Biochemist: What is the starting design, and how does it sit?

The target is an AlpA family transcriptional regulator from Planctomycetota, possibly a single domain of it: MAETLSPLMIDASEAARLIGVSKATWARMDSAGKVPAPVRLSAGCIRWRFAELSAWCAVGCPSRVEWEAANEQGGPPR

The starting binder is a nanobody: QVQLQESGGGLVQPGGSLRLSCAASGSIFSGSPMGWYRQAPGKQRELVAAILSNGRTGYADSVKGRFTISRDNAKNTVYLQMNSLKPEDTAVYYCTALRLSTGAEYWGQGTQVTVSS

Predicted complex (target, then binder):
Amino acid sequence: MAETLSPLMIDASEAARLIGVSKATWARMDSAGKVPAPVRLSAGCIRWRFAELSAWCAVGCPSRVEWEAANEQGGPPR
Amino acid sequence: QVQLQESGGGLVQPGGSLRLSCAASGSIFSGSPMGWYRQAPGKQRELVAAILSNGRTGYADSVKGRFTISRDNAKNTVYLQMNSLKPEDTAVYYCTALRLSTGAEYWGQGTQVTVSS
């Protein structure tokens, strides 16, 4: 039995802290496509999902392109 | 509704092995990172292992070389093979899945693993 809990959303400052880099370094990594894509909540308001960053770190911090490709569904397009 | 069902927990001696299973609904199994977290009494929940839909895996340092995560797409099931178990591995183990399209995070009810002589 599974239940959905409210997702934990964190901003760039918290994402940087959790990864152990400066906010400026996080911003450069984001711009360079080195971290998962953020979620835009509104104009100028972007966040990352904590659970997504946790899984991303566990598998060795792949680039955004690699991360998205690794999580594509393996069957026919949906 | 998404369902994650864990099984395989139990009591085992130090040095022993257990295999946890997590059966998932087909709609979440494809395209979603899946994994195992654990929580010991009085401690924060920690990620133990993750597996991506293409089979890429990752592990917490505390379990590398001892635990193996795998998936069986025909059964919509993720496994955690736990070898060389230690008392510090004692915890409730939770199967998790993350639906990237919506950000929804799903958790099973947890299965107790106790490593004790």
């Amino acid at each position: 039995m599974a239940e959905t809990l409210s997702p934990l959303m964190i901003d760039a400052s918290e994402a940087a802290r959790l990864i152990g880099v400066s906010k400026a370094t996080w911003a450069r990594m984001d711009s360079a496509g080195k971290v998962p894509a953020p979620v835009r909540l509104s104009a100028g308001c972007i966040r990352w999902r904590f659970a997504e960053l946790s899984a991303w770190c566990a598998v060795g911090c792949p680039s955004r392109v690699e991360w998205e490709a690794a999580n594509e569904q393996g069957g026919p397009p949906r | 509704q998404v369902q994650l069902q864990e099984s395989g927990g139990g009591l085992v001696q130090p040095g022993g092995s257990l295999r946890l299973s997590c059966a998932a609904s087909g709609s979440i199994f494809s395209g979603s990172p899946m994994g195992w977290y654990r929580q010991a009494p009085g401690k924060q929940r920690e990620l133990v292992a993750a597996i991506l839909s293409n089979g890429r895996t990752g592990y917490a340092d505390s379990v590398k070389g001892r635990f193996t995560i795998s998936r069986d797409n025909a059964k919509n099931t993720v496994y955690l093979q736990m070898n060389s178990l230690k008392p510090e591995d004692t915890a409730v183990y939770y199967c998790t899945a993350l639906r990237l399209s919506t950000g929804a995070e799903y958790w099973g009810q947890g299965t107790q693993v106790t490593v004790s002589s």

Structural biologist: All structures and binding effects here are computed, not measured. Numbering is sequential along each chain, with no antibody scheme. The nanobody lies against helical stretches near the target's C-terminus. CDR1 meets target Trp67 and Asn71, while CDR2 reaches from Val59 to Ala70, hydrogen bonding to their backbones. CDR3 covers Arg49, Ala51 and Glu52, and the binder's framework Leu47 rests on target Ser54 and Ala58. Each candidate is built on the best design so far, the template, and compared with it.

Biochemist: What does Asn54→Ile do in CDR2?

Structural biologist: The candidate scores below the template and is dropped. Asn54 lies against target Ala70, with a hydrogen bond between their backbones. With isoleucine, the complex cannot be placed reliably. A side chain that branches close to the backbone may suit this turn less well than asparagine.

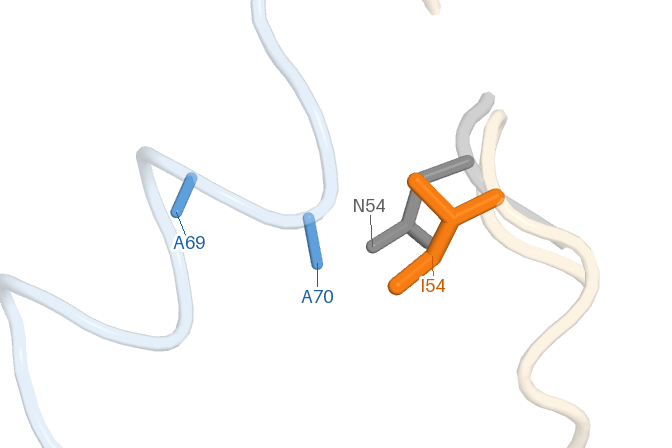
Asn54→Ile is shown beside target Ala69 and Ala70, with the old side chain gray, the new one orange and target residues blue. In every panel, a dashed line is a polar contact in that particular model; only those that persist from model to model count as bonds in the text.

Biochemist: And Ser53→Pro with Thr57→Tyr, both in CDR2?

Structural biologist: Computed binding goes up, and this becomes the template. Proline gives up serine's hydrogen bonds to target Ala70 and settles against Asn71, perhaps also stiffening the loop. Tyrosine, like threonine, only grazes target Val59. The contacts change at position 53, but the pairing leaves the credit uncertain.

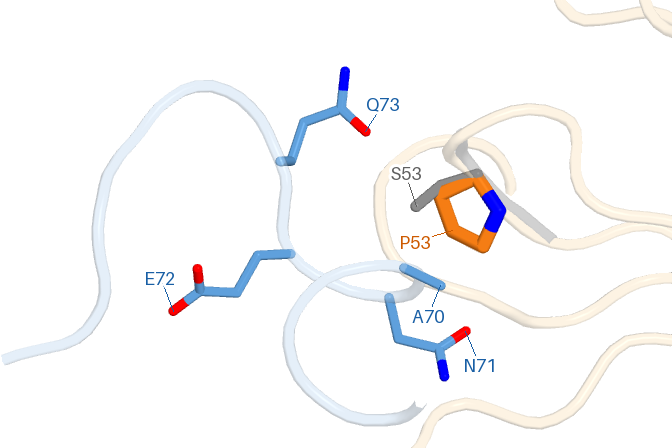
Ser53→Pro appears with target Ala70, Asn71, Glu72 and Gln73.

Biochemist: How about Ser30→Leu in CDR1 with Leu52→Met in CDR2?

Structural biologist: Predicted binding is much weaker, so the template stays. Ser30 only brushes target Gln73, whereas Leu52 nestles against Val59, Trp67 and Ala70. The candidate has no dependable binding mode. Longer, more flexible methionine may fit that hydrophobic patch poorly, though either edit could be responsible.

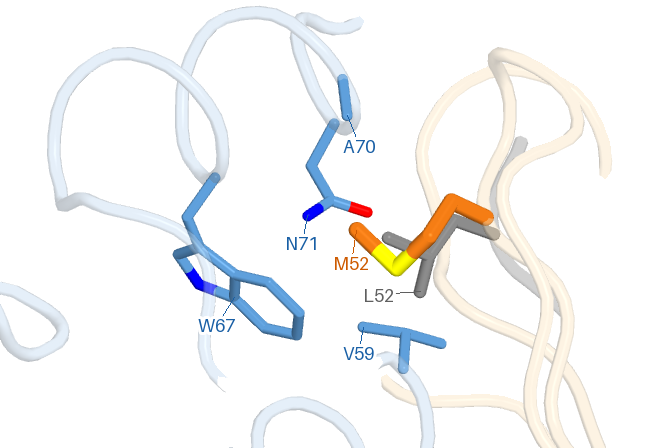
Leu52→Met is drawn among target Val59, Trp67, Ala70 and Asn71.

Biochemist: What happens with Leu52→Phe and Arg56→Glu in CDR2?

Structural biologist: The pair is computed to be strongly unfavorable and is discarded. Arg56 hydrogen bonds to the backbone of target Val59, lies along Val59 and Pro62, and forms a salt bridge with Glu66. The candidate's placement is uncertain, but glutamate would bring like charges together, and phenylalanine could crowd the patch that holds Leu52.

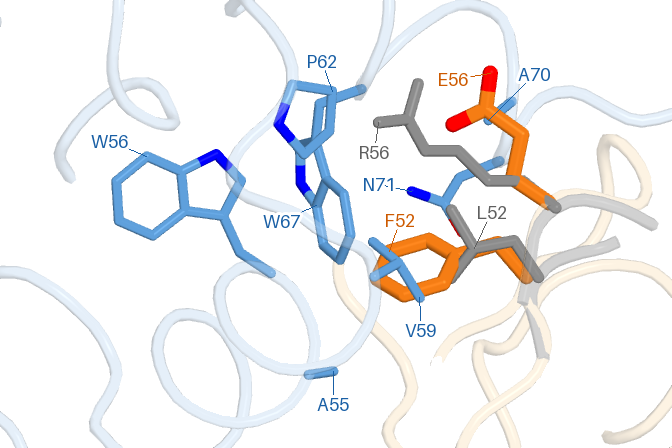
Leu52→Phe and Arg56→Glu are overlaid on the template's pose, near target Val59, Pro62, Trp67 and Ala70.

Biochemist: In CDR3, what about Leu100→Thr?

Structural biologist: Computed binding goes down, so leucine stays. It leans on target Glu52 and Asn71, while threonine only skims Arg49 and Asn71. Even polar residues offer carbon surface to pack against, and the shorter side chain probably cannot reach enough of it.

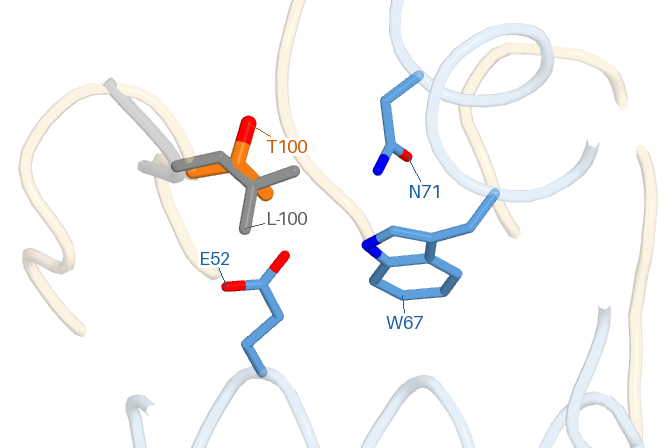
Leu100→Thr is shown with target Glu52, Trp67 and Asn71.

Biochemist: And Glu105→Asp, in the same loop?

Structural biologist: This scores below the template and is set aside. Glutamate rests against target Ala51, which aspartate hardly reaches. The charge is unchanged, so the missing methylene group is the likely cause.

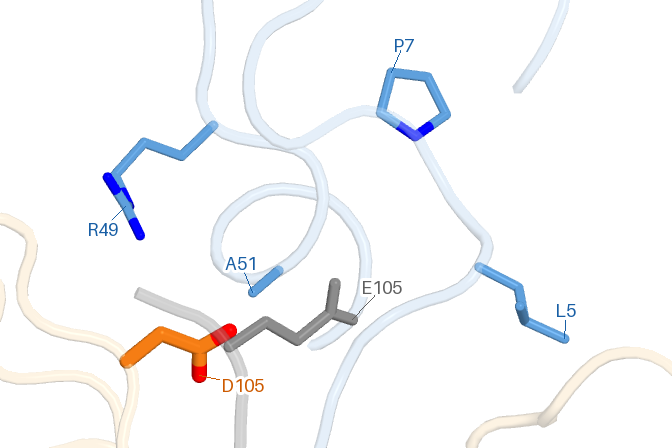
Glu105→Asp appears near target Leu5, Pro7, Arg49 and Ala51.

Biochemist: How does Pro33→Ile fare in CDR1?

Structural biologist: Predicted binding is stronger, and the edit is carried forward. Isoleucine keeps proline's contacts with target Trp67 and Asn71 and extends to Ala55, which binder Ala50 now meets too. Binder Leu47 loses its packing with target Ala58, and binder Glu105 with target Ala51. Fuller coverage of the nonpolar surface between Ala55 and Trp67 seems to outweigh those losses.

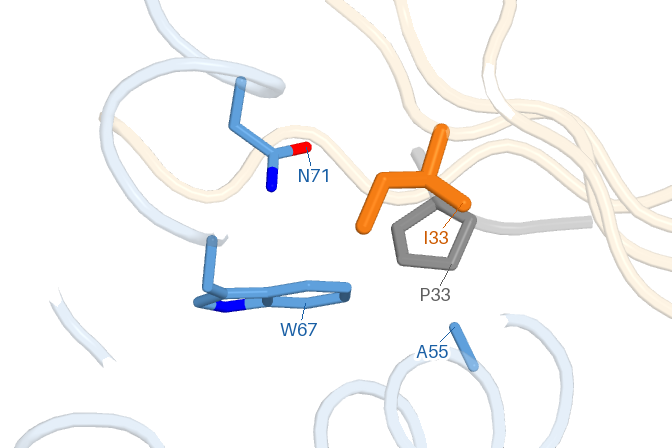
Pro33→Ile is drawn with target Ala55, Trp67 and Asn71.

Biochemist: What comes of Leu98→Gln in CDR3?

Structural biologist: Computed binding goes down sharply, and the template keeps leucine. Leu98 presses against target Ala51 and Glu52, and with glutamine no trustworthy arrangement emerges. A polar amide may pay for shedding water here without finding hydrogen bonds in return.

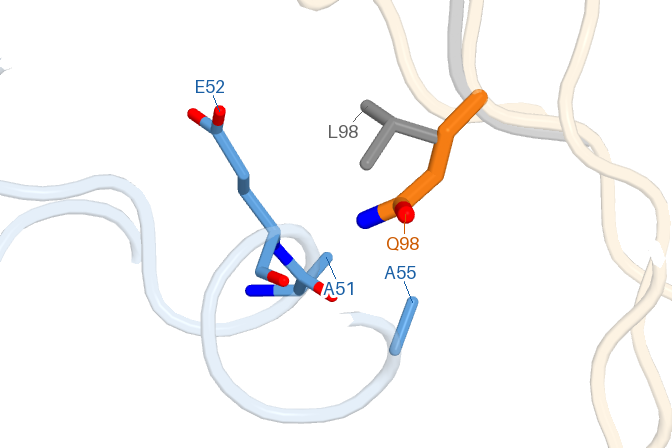
Leu98→Gln is superimposed on the template's pose, beside target Ala51, Glu52 and Ala55.

Biochemist: And Tyr57→Gln in CDR2?

Structural biologist: Predicted binding is about the same, so tyrosine remains. Both side chains make only glancing contact with target Val59, which suggests that the aromatic ring adds little.

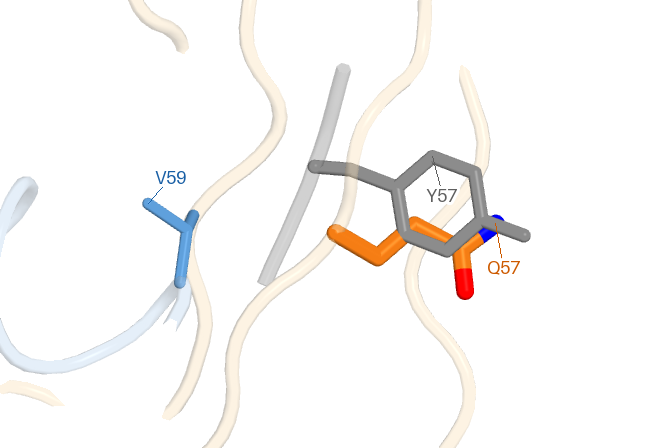
Tyr57→Gln is shown next to target Val59.

Biochemist: What about Pro53→His with Gly58→Asn, both in CDR2?

Structural biologist: The candidate scores far below the template and is dropped. Pro53 sits against target Asn71, and binder Gly58 passes lightly over target Ala58 and Val59. After the edits, the docking is unreliable. Histidine may fit poorly, or there may be no room for a side chain in place of glycine.

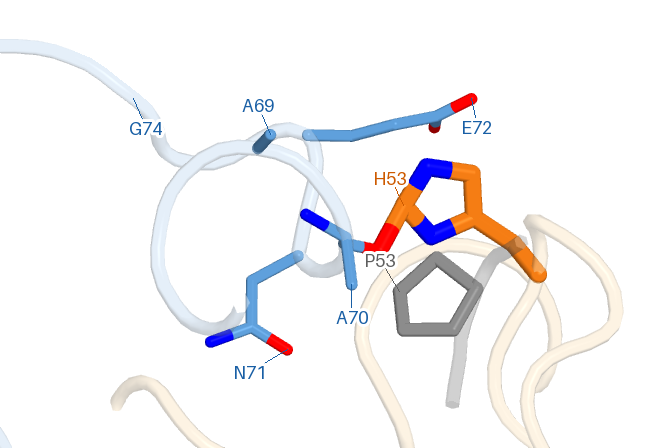
Pro53→His appears with target Ala70, Asn71, Glu72 and Gly74.

Biochemist: What does Ser30→Thr do in CDR1?

Structural biologist: Computed binding is essentially unchanged, and serine stays. Threonine turns a faint contact with target Gly74 into closer packing, while binder Arg56 loses its packing against target Val59. The two changes may cancel out.

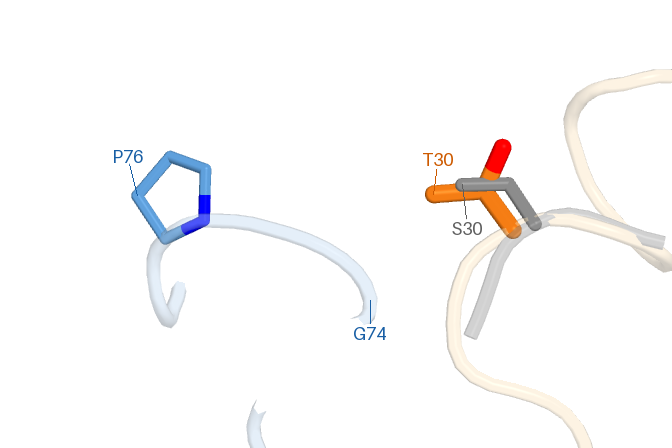
Ser30→Thr is drawn near target Gly74 and Pro76.

Biochemist: And Ser32→Ala in CDR1 with Tyr57→Thr in CDR2?

Structural biologist: It scores about level with the template, which stands. Neither residue at position 32 holds a lasting contact, and threonine grazes target Val59 just as tyrosine does. Position 57 again looks tolerant, suggesting that the earlier paired gain owes more to Ser53→Pro.

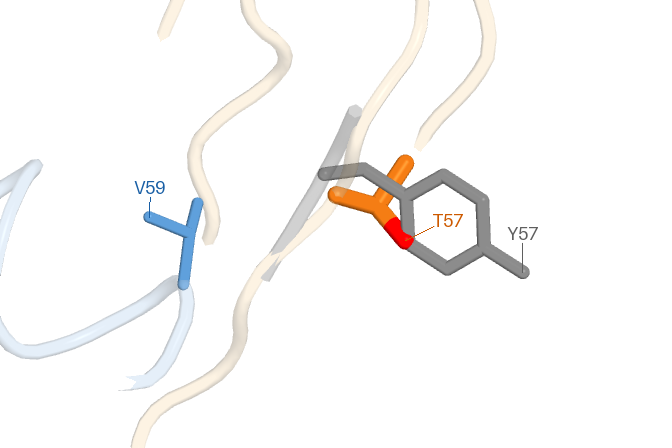
Tyr57→Thr is shown beside target Val59.

Biochemist: How does Ser30→Val fare together with Leu52→Met?

Structural biologist: This combination is computed to be highly unfavorable and is not kept. In the template, Ser30 brushes target Gly74, and Leu52 lies against Val59 and Trp67. The candidate cannot be positioned with confidence. Since position 30 accepts threonine, which is shaped like valine, suspicion falls on methionine, though it is never tested alone.

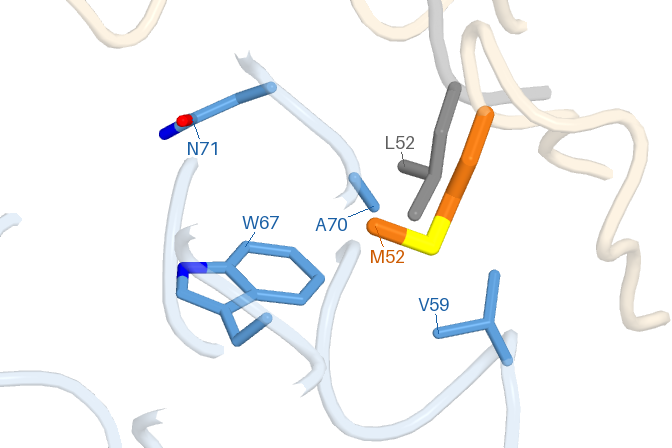
Leu52→Met appears among target Val59, Trp67, Ala70 and Asn71.

Biochemist: What about Leu52→Phe with Pro53→Gly?

Structural biologist: Predicted binding is far weaker, leaving the template in place. Leu52 covers target Val59 and Trp67, and Pro53 meets Asn71, but their replacements yield no convincing complex. The ring may be too bulky, while glycine removes a packing surface and could loosen the loop.

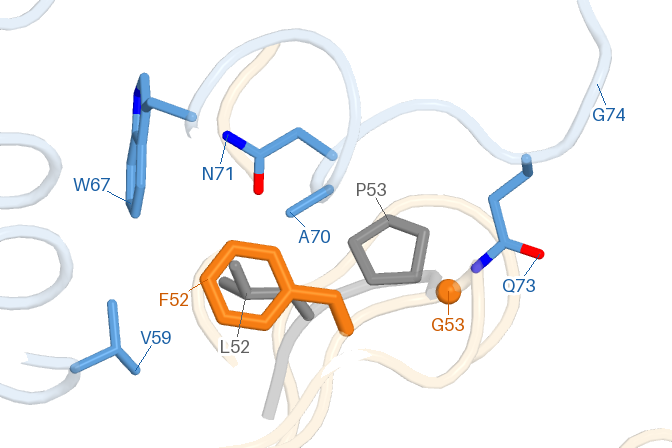
Leu52→Phe and Pro53→Gly are drawn with target Val59, Trp67, Ala70 and Asn71.

Biochemist: And Pro53→Leu with Tyr59→Ala, both in CDR2?

Structural biologist: The candidate scores above the template and replaces it. Leucine keeps the contact with target Asn71 and adds Gln73. Unlike proline, it has a backbone NH, and the backbone hydrogen bond to target Ala70 returns. Binder Ala59 preserves tyrosine's backbone hydrogen bond to target Ala58, and binder Glu105 regains target Ala51. Leucine plausibly combines serine's bonding with proline's packing, but neither edit is isolated.

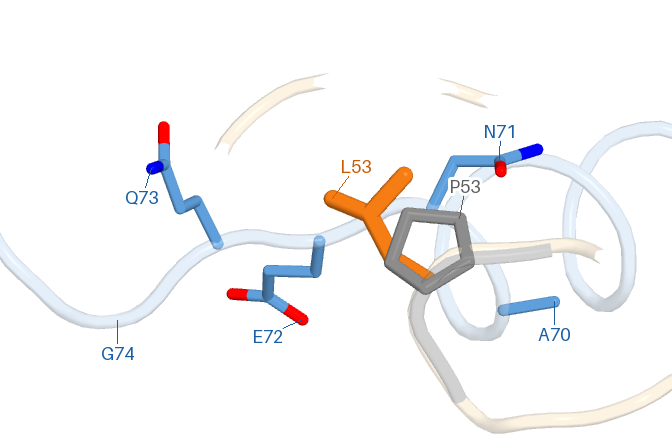
Pro53→Leu is shown with target Ala70, Asn71 and Gln73.

Biochemist: What does Ala59→Leu do in CDR2?

Structural biologist: Computed binding goes down, so alanine stays. The backbone hydrogen bond to target Ala58 fades to a light touch, although binder Ser30 gains a hydrogen bond to target Gln73. Size alone cannot explain this, because the larger tyrosine supports the backbone bond. Leucine's shape may shift the local backbone.

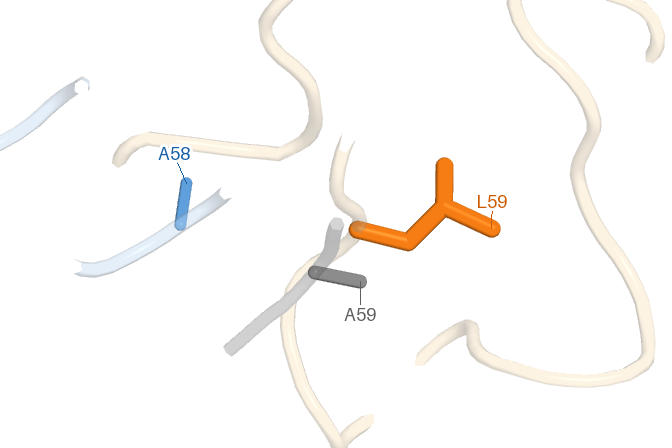
Ala59→Leu appears beside target Ala58.

Biochemist: How about Gly31→Lys in CDR1 with Gly58→Ser in CDR2?

Structural biologist: Predicted binding is much weaker, and neither edit is adopted. Binder Gly31 skims target Gln73, and binder Gly58 skims target Ala58 and Val59. The candidate's position is unresolved, and such slight contacts do not explain the drop. Either site may need glycine's small size or backbone freedom.

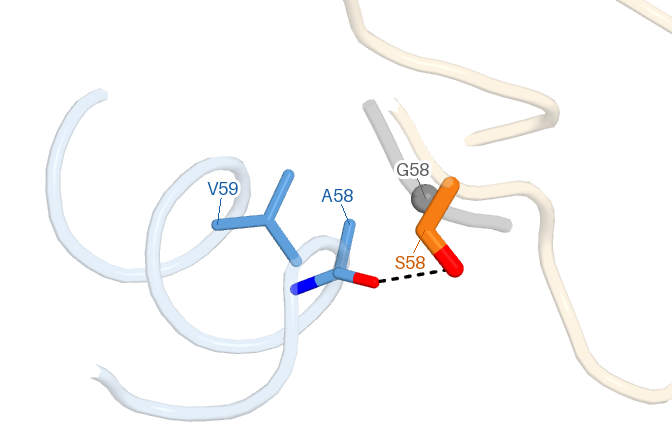
Gly58→Ser is drawn near target Ala58 and Val59.

Biochemist: Which design is best overall?

Structural biologist: The one carrying Pro33→Ile, Ser53→Leu (by way of proline), Thr57→Tyr and Tyr59→Ala. It scores far above the start, though its predicted interface is only moderately confident.

Its sequence is: QVQLQESGGGLVQPGGSLRLSCAASGSIFSGSIMGWYRQAPGKQRELVAAILLNGRYGAADSVKGRFTISRDNAKNTVYLQMNSLKPEDTAVYYCTALRLSTGAEYWGQGTQVTVSS

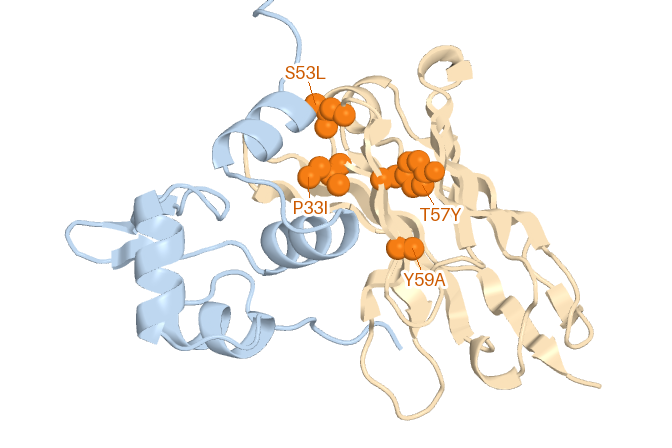
The whole final complex is shown with the target pale blue, the binder pale orange and the side chains that differ from the start as orange spheres.

Biochemist: So what does this target want from a binder?

Structural biologist: The predictions favor branched hydrophobic side chains along its helices. The binder's Ile33 covers target Ala55, Trp67 and Asn71, and its Leu52 covers Val59, Trp67 and Ala70. Binder Leu53 reaches target Asn71 and Gln73, while binder Leu98 and Leu100 span target Ala51, Glu52, Trp67 and Asn71.

They also favor a CDR2 that hydrogen bonds to the target's backbone: binder Leu53 and Asn54 to Ala70, Arg56 to Val59, and Ala59 to Ala58. Binder position 57 tolerates varied side chains, and positions 30 and 32 appear to accept small changes.

The edits to avoid, as computed, are shortening binder Leu100 or Glu105, glutamine at 98, isoleucine at 54 and leucine at 59. Replacing binder Leu52, Gly31 or Gly58, or reversing the charge of Arg56, also looks risky, though that evidence comes only from paired edits.